Side-chain replacements in a minibinder designed against peroxiredoxin

The target is a peroxiredoxin from Lactobacillales.

Target sequence: MKLVLGENGVELVHPAGNWHLKQTIGYSPVEALVASVAACSIYVYKNILENSGIAFELVDATVNYERDADKKAQPVSEITINFEMKVAAADQKKASRALRLIAPNCPVIQTLDASVVVEETVSFVD

Starting binder sequence: SKSRAIRRYLGFMARQAARLAEASGESLAAALREVAEESRIRRYLERNREDIRREFERVAGQFSEEEREAFRALLQ

Structure prediction before any mutation:
Amino acid sequence: MKLVLGENGVELVHPAGNWHLKQTIGYSPVEALVASVAACSIYVYKNILENSGIAFELVDATVNYERDADKKAQPVSEITINFEMKVAAADQKKASRALRLIAPNCPVIQTLDASVVVEETVSFVD
Amino acid sequence: SKSRAIRRYLGFMARQAARLAEASGESLAAALREVAEESRIRRYLERNREDIRREFERVAGQFSEEEREAFRALLQ
Repeated sequence: MKLVLGENGVELVHPAGNWHLKQTIGYSPVEALVASVAACSIYVYKNILENSGIAFELVDATVNYERDADKKAQPVSEITINFEMKVAAADQKKASRALRLIAPNCPVIQTLDASVVVEETVSFVD
Repeated sequence: SKSRAIRRYLGFMARQAARLAEASGESLAAALREVAEESRIRRYLERNREDIRREFERVAGQFSEEEREAFRALLQ
């Protein structure tokens, strides 16, 4: 992977279009880290549900984060991910229990220091 | 503050345990033990054991009696 410093900040070079790693024109480096956690979690949750025979539709996933204001670099201290899902009522408890299987199977989450809280939740819609 | 970070982590664990207990039908104590077995959570608890015990006893009143009992069993 190649990165360059352009007129609009740092860009990750990609044949399908460069990723702008700057707020407003794209996402900041911290936001990109947080997005990678969310994206990995989506793929892991999808695989878990498929392997469990649970039919589902992901409507979207929303990710939020906090930074530790008590440290000079203000590192990410907490990441929260909510999955908005369509799942049959009979399967919703199983889908909720499966959330705990995401972190152990997500290489991005496992790379984070243990002090970083990563919390997954699911909301079911009709 | 280390105290704030620990309180955040305990709150997180309590929420996870409550959701797991509701979804599985197991007790809060059993759910909290299962939450604590996740590798990252286990490493955090092992790394910070004495500070967590001390902080938990300071803020125990913020938890329900069932939560306090579950945490005391876990942290002994």

All structures and binding outcomes described here are computed predictions, and none comes from an experiment.

The starting design serves as the first template. Step 1 makes the replacement Phe12Leu in binder helix 1, where the phenylalanine lies against target Val117 and Glu119. The predicted effect is negative, and the template is kept. Leucine still meets Glu119 but no longer reaches Val117, and among other shifts binder Arg15 loses its salt bridge to target Glu78. The smaller side chain probably covers too little of this target strand.

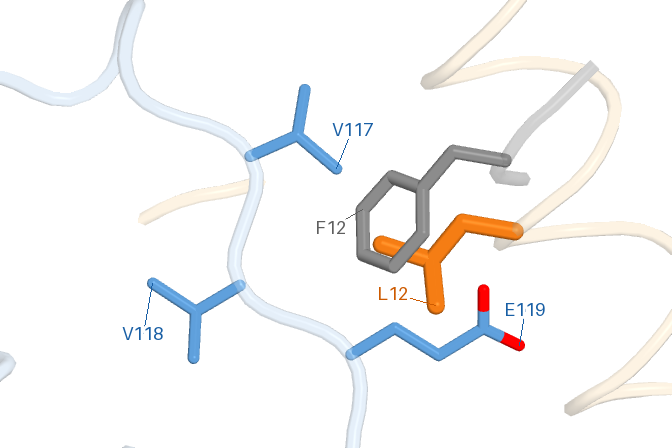
Phe12Leu, with the old side chain in gray, the new one in orange, and target Val117, Val118 and Glu119 in blue. Here and below, any dashes link polar atoms that lie close in one sampled model; some don't hold up in repeat predictions, and the text doesn't count them.

Step 2, Phe12Arg, exchanges the same ring over target Val117 and Glu119 for a long, charged side chain. This too has a negative predicted effect, so Phe12 stays. Arginine rests on Val117 and hydrogen-bonds to the backbone of target Val118, but the packing on Glu119 is lost, as is the bridge from binder Arg15 to target Glu78. Phenylalanine may suit the site because it spans both Val117 and Glu119, which neither alternative does.

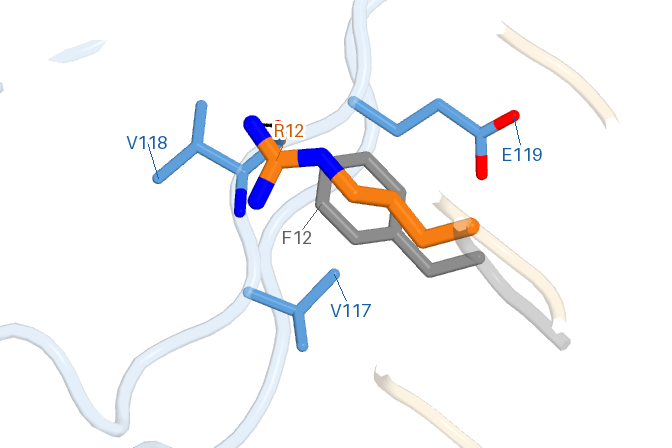
Phe12Arg beside target Val117, Val118 and Glu119.

In step 3, Tyr44Val shortens a helix 3 residue that sits against target Ala114 and Ser115. The predicted effect is neutral, and the template is unchanged. Valine keeps only the contact with Ala114, which suggests that reaching Ser115 from this position adds little.

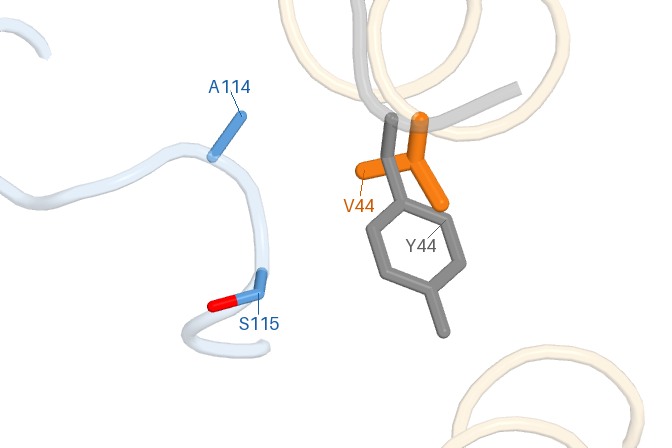
Tyr44Val beside target Ala114 and Ser115.

Step 4 introduces Ser1Tyr at the binder's N terminus, where the backbone hydrogen-bonds to target Asp70. With a neutral predicted effect, the replacement is not adopted. Tyrosine only grazes Asp70, so the original hydrogen bond appears dispensable.

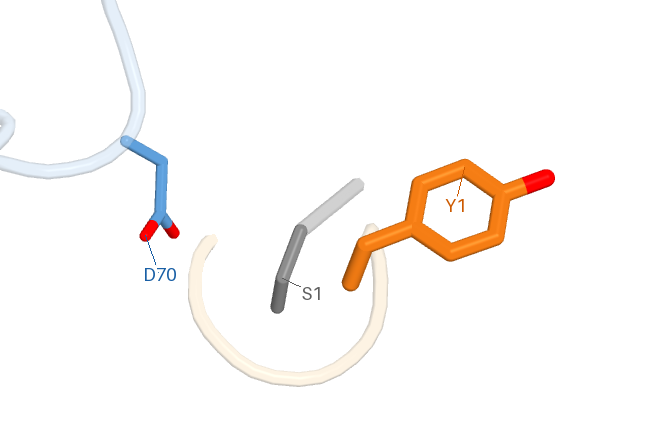
Ser1Tyr near target Asp70.

Step 5 combines Tyr9Phe and Ala23Ser in helix 1 with Arg40Asp in helix 3. Tyr9 hydrogen-bonds to the backbone of target Ala114 and lies against Ser115 and Val117, while Ala23 meets target Arg97 through packing and a backbone hydrogen bond. Arg40 hydrogen-bonds to the target backbone at Ile109, Asp113 and Val116, and rests against Ile109, Gln110 and Ala114. The predicted effect is strongly negative, and the variant is discarded. No reliable bound arrangement emerges. Aspartate cannot donate arginine's hydrogen bonds, a plausible cause, although the three replacements cannot be separated.

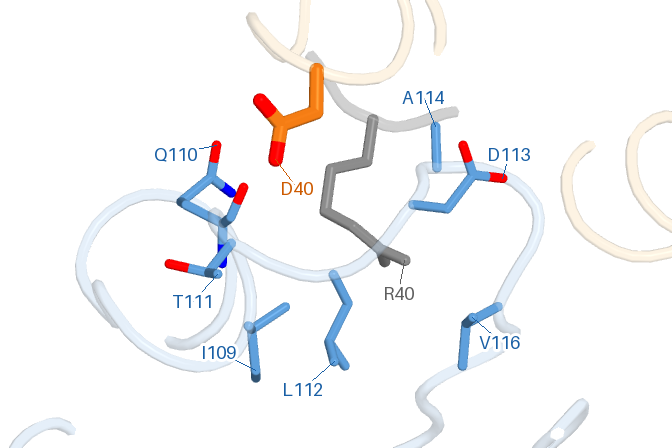
Arg40Asp with target Ile109 through Ala114 and Val116.

Step 6 joins Leu20Lys, Glu38Ile and Arg40His. Leu20 in helix 1 touches target Arg100, Glu38 in a binder loop touches target Pro104, and Arg40 holds the backbone bonds just described. Together they have a large negative predicted effect, and none is retained. The binder cannot be placed on the target with confidence. Histidine may be too short to stand in for arginine, and lysine may be repelled by target Arg100, but neither is tested alone.

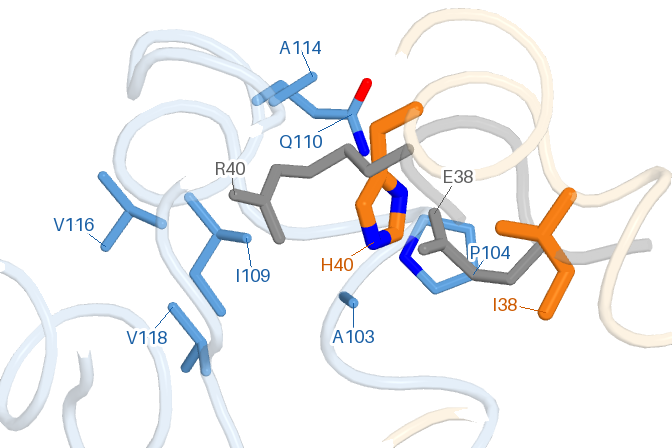
Arg40His and Glu38Ile with target residues including Pro104, Ile109, Gln110 and Val116.

Step 7 applies Tyr9Trp, Leu20Trp and Arg40Glu, at binder positions that respectively contact the target around Ser115, at Arg100 and along the backbone between Ile109 and Val116. The effect on predicted binding is strongly negative, leaving the template in place. Again the binder's position is uncertain. A carboxylate is a poor partner for backbone carbonyls and the tryptophans may crowd the interface, so any of the three could contribute.

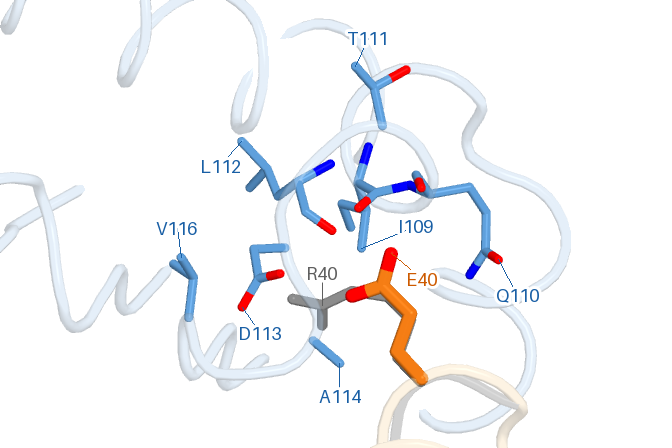
Arg40Glu, with the variant superimposed on the template's pose, beside target Ile109 through Ala114 and Val116.

Step 8, Arg15Asp, reverses the charge of a helix 1 residue that forms salt bridges with target Glu78 and Glu119. The predicted effect is negative, and Arg15 is kept. Aspartate places a negative charge near Glu119, while binder Arg8 loses contact with target Glu78 and binder Glu34 loses its bridge to target Arg100. Exchanging attraction for repulsion at this acidic patch is the likely cost.

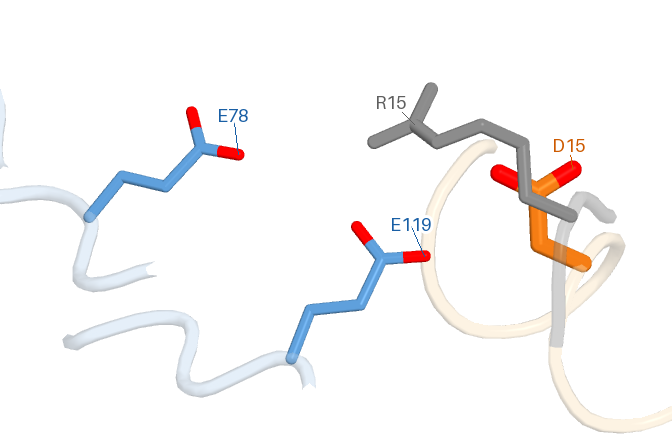
Arg15Asp facing target Glu78 and Glu119.

Arg4Gly, in step 9, removes a side chain early in helix 1 that pairs with target Asp70. Its predicted effect is negative, so the arginine remains. Glycine makes no lasting contact with the target, and binder Arg8 no longer rests on target Glu78. The missing salt bridge probably matters, and glycine may also loosen the helix.

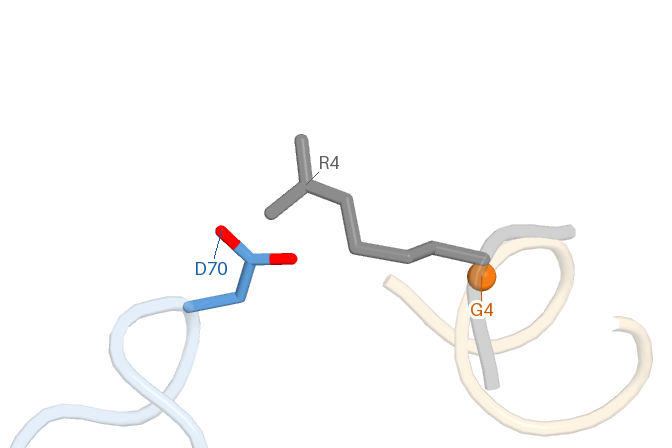
Arg4Gly near target Asp70.

Step 10 makes Met13Tyr in helix 1, at a position with no persistent target contact. A strongly negative effect is predicted, and methionine stays. The variant has no dependable binding pose, and the contacts do not explain why. One possibility is that the rigid, bulky ring disturbs the binder's own packing.

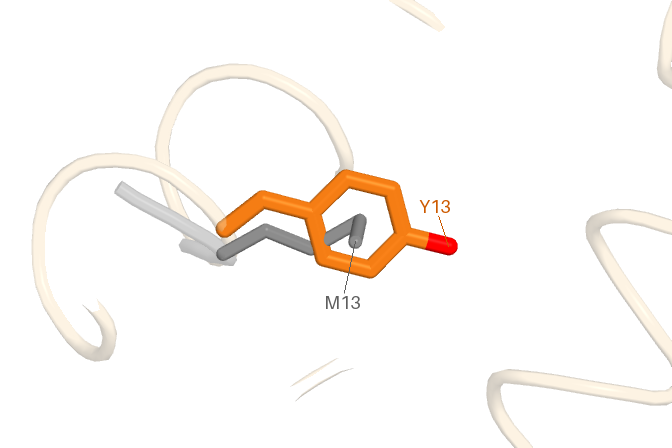
Met13Tyr, with no target residue close enough to be drawn.

In step 11, Leu45Val trims a helix 3 residue that also lacks a stable contact with the target. The predicted effect is positive, and this variant becomes the template. Valine does not engage the target either, so the contacts offer no explanation, though a change in how the binder's helices fit together is conceivable.

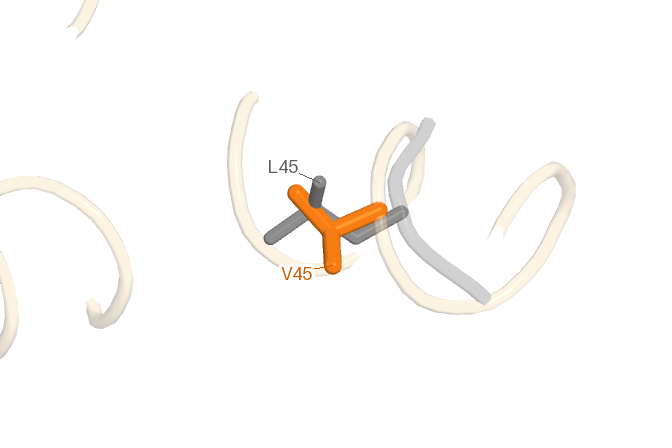
Leu45Val, with no target residue close enough to be drawn.

Step 12 adds Gln16Arg in helix 1, where glutamine only brushes target Glu119 and Glu120. The replacement has a positive predicted effect and joins Val45 in the template. Arginine forms a salt bridge with Glu120. Elsewhere, binder Arg8 gains contact with target Ser77, and binder Glu38 leaves target Pro104 to pack against and pair with target Arg100. The longer, cationic side chain likely helps by extending charge pairing along the acidic strand.

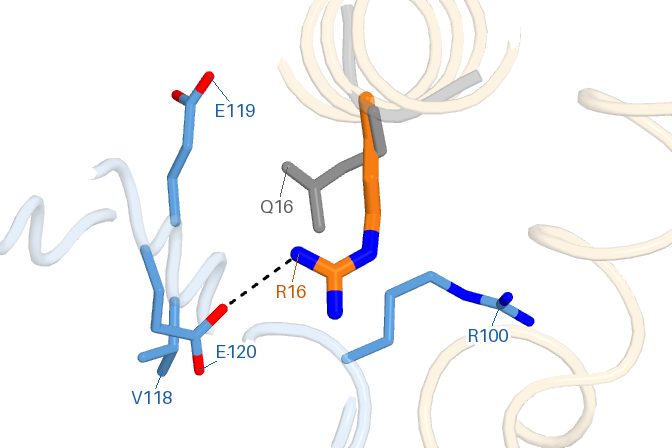
Gln16Arg with target Arg100, Val118, Glu119 and Glu120.

Step 13 makes Arg40Ser on its own. In the current template, this arginine lies against target Ile109 and hydrogen-bonds to the backbone of target Asp113 and Val116. The predicted effect is large and negative, and Arg40 is retained. Serine makes only glancing contact with target Gln110 and Ala114, and is presumably too short to reach the carbonyls. Loss of Arg40 may therefore account for much of the outcome in steps 5 to 7, without clearing the other replacements made there.

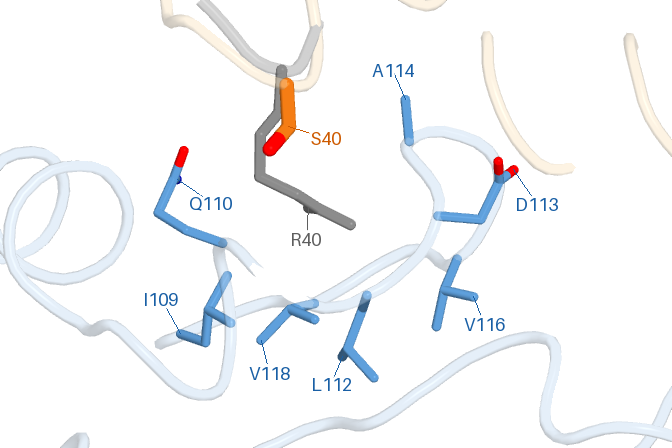
Arg40Ser with target residues including Ile109, Gln110, Asp113, Ala114 and Val116.

Step 14, Glu66Val, alters a helix 4 residue that has no sustained contact with the target. The predicted effect is neutral, and the template stands. Valine likewise stays out of the interface, which probably explains the indifference, and added packing of binder Ala23 on target Arg97 brings no evident benefit.

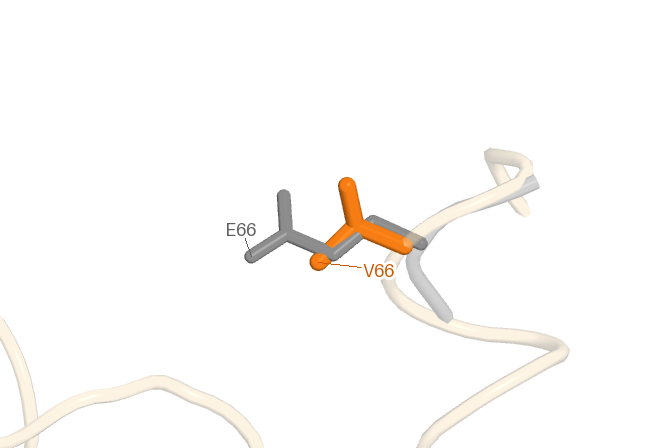
Glu66Val, with no target residue close enough to be drawn.

Step 15 combines Arg43Ala in helix 3 with Glu69Arg and Ala73Val in helix 4. Arg43 rests on target Ala114, whereas the other two have no regular target partner. The combined predicted effect is positive, and all three enter the template. Ala43 hardly reaches target Ala114, and Arg69 and Val73 form no lasting target contacts. The interface does not account for the gain, which cannot be assigned to any one replacement.

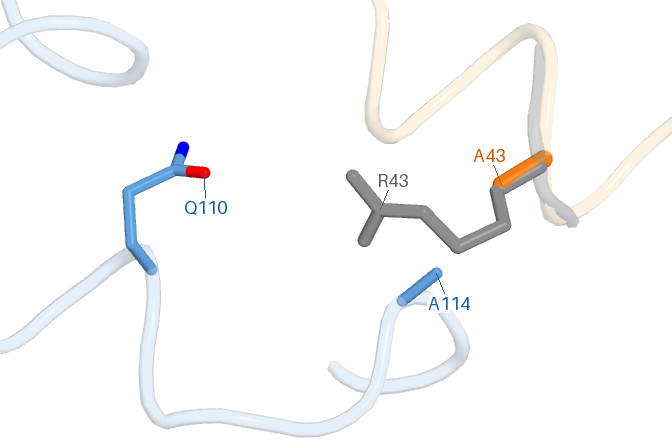
Arg43Ala near target Gln110 and Ala114.

Step 16 brings together Ala23Ser, Arg40Ser and Tyr44Phe. In the template, the Ala23 backbone bonds to target Arg97, Arg40 bonds to the target backbone at Ile109, Leu112, Asp113 and Val116, and Tyr44 covers target Ala114 and Ser115. The predicted effect is strongly negative, and the set is dropped. Ser23 and Ser40 merely skim target Lys93 and Gln110, respectively, and Phe44 keeps only target Ser115. Binder Leu20 loses its packing on target Arg100, and binder Glu38 its salt bridge there. Given step 13, Arg40Ser is probably the main cause.

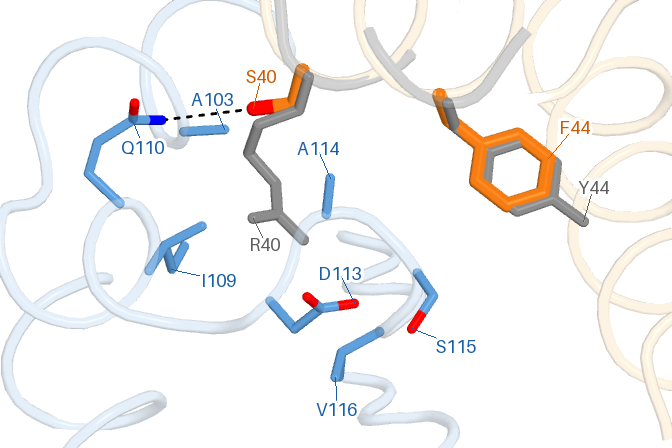
Arg40Ser and Tyr44Phe with target residues including Ile109, Gln110, Ala114 and Ser115.

Step 17, Arg16Gln, restores the original residue where arginine now pairs with target Glu120. A negative effect is predicted, so Arg16 stays. Glutamine again only brushes target Glu119 and Glu120, binder Arg8 loses target Ser77, and binder Glu38 returns from target Arg100 to Pro104. This mirrors step 12 and supports the inference that the salt bridge, with its accompanying shifts, underlies that gain.

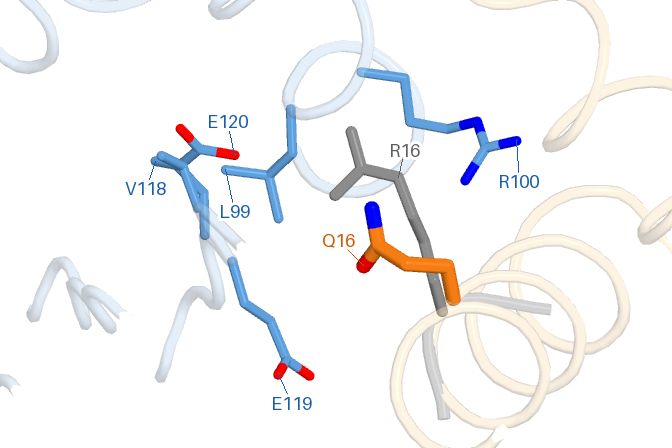
Arg16Gln with target Leu99, Arg100, Val118, Glu119 and Glu120.

The best design overall is the template from step 15, carrying Gln16Arg, Arg43Ala, Leu45Val, Glu69Arg and Ala73Val. Relative to the start, the predicted effect is strongly positive, and the interface is modelled with confidence.

Final binder sequence: SKSRAIRRYLGFMARRAARLAEASGESLAAALREVAEESRIRAYVERNREDIRREFERVAGQFSEEERRAFRVLLQ

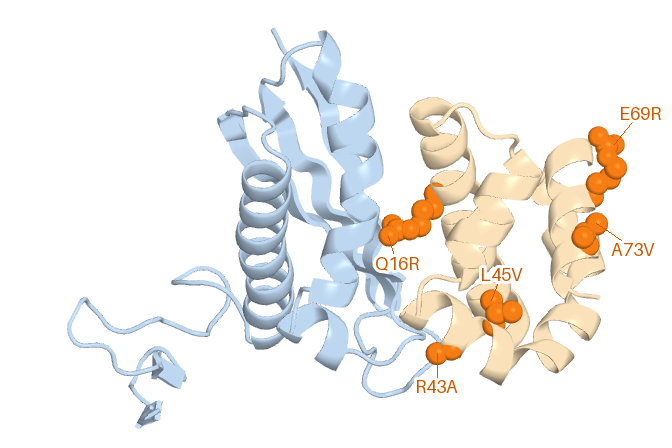
The final complex, with the target in pale blue, the binder in pale orange and the side chains that differ from the start as orange spheres.

Against this target, the predictions favor above all an arginine at binder position 40, long enough to donate hydrogen bonds to the target backbone between Ile109 and Val116. Every variant lacking it fares far worse. They also favor positive charge along helix 1, with Arg4 facing target Asp70, Arg15 facing Glu78 and Glu119, and Arg16 facing Glu120. At position 12 they prefer a phenylalanine ring across target Val117 and Glu119. Binder Tyr9, Arg19, Leu20, Glu34, Glu38 and Arg47 add modelled contacts, including acidic partners for target Arg100, but none is tested singly.

Binder positions 1, 44 and 66 tolerate the single replacements tried. Valine is preferred to leucine at 45, and Ala43, Arg69 and Val73 are favored as a group, for reasons the contacts leave open. The predictions argue against a short or acidic residue at 40, aspartate at 15, glycine at 4, glutamine at 16, leucine or arginine at 12, and tyrosine in place of Met13.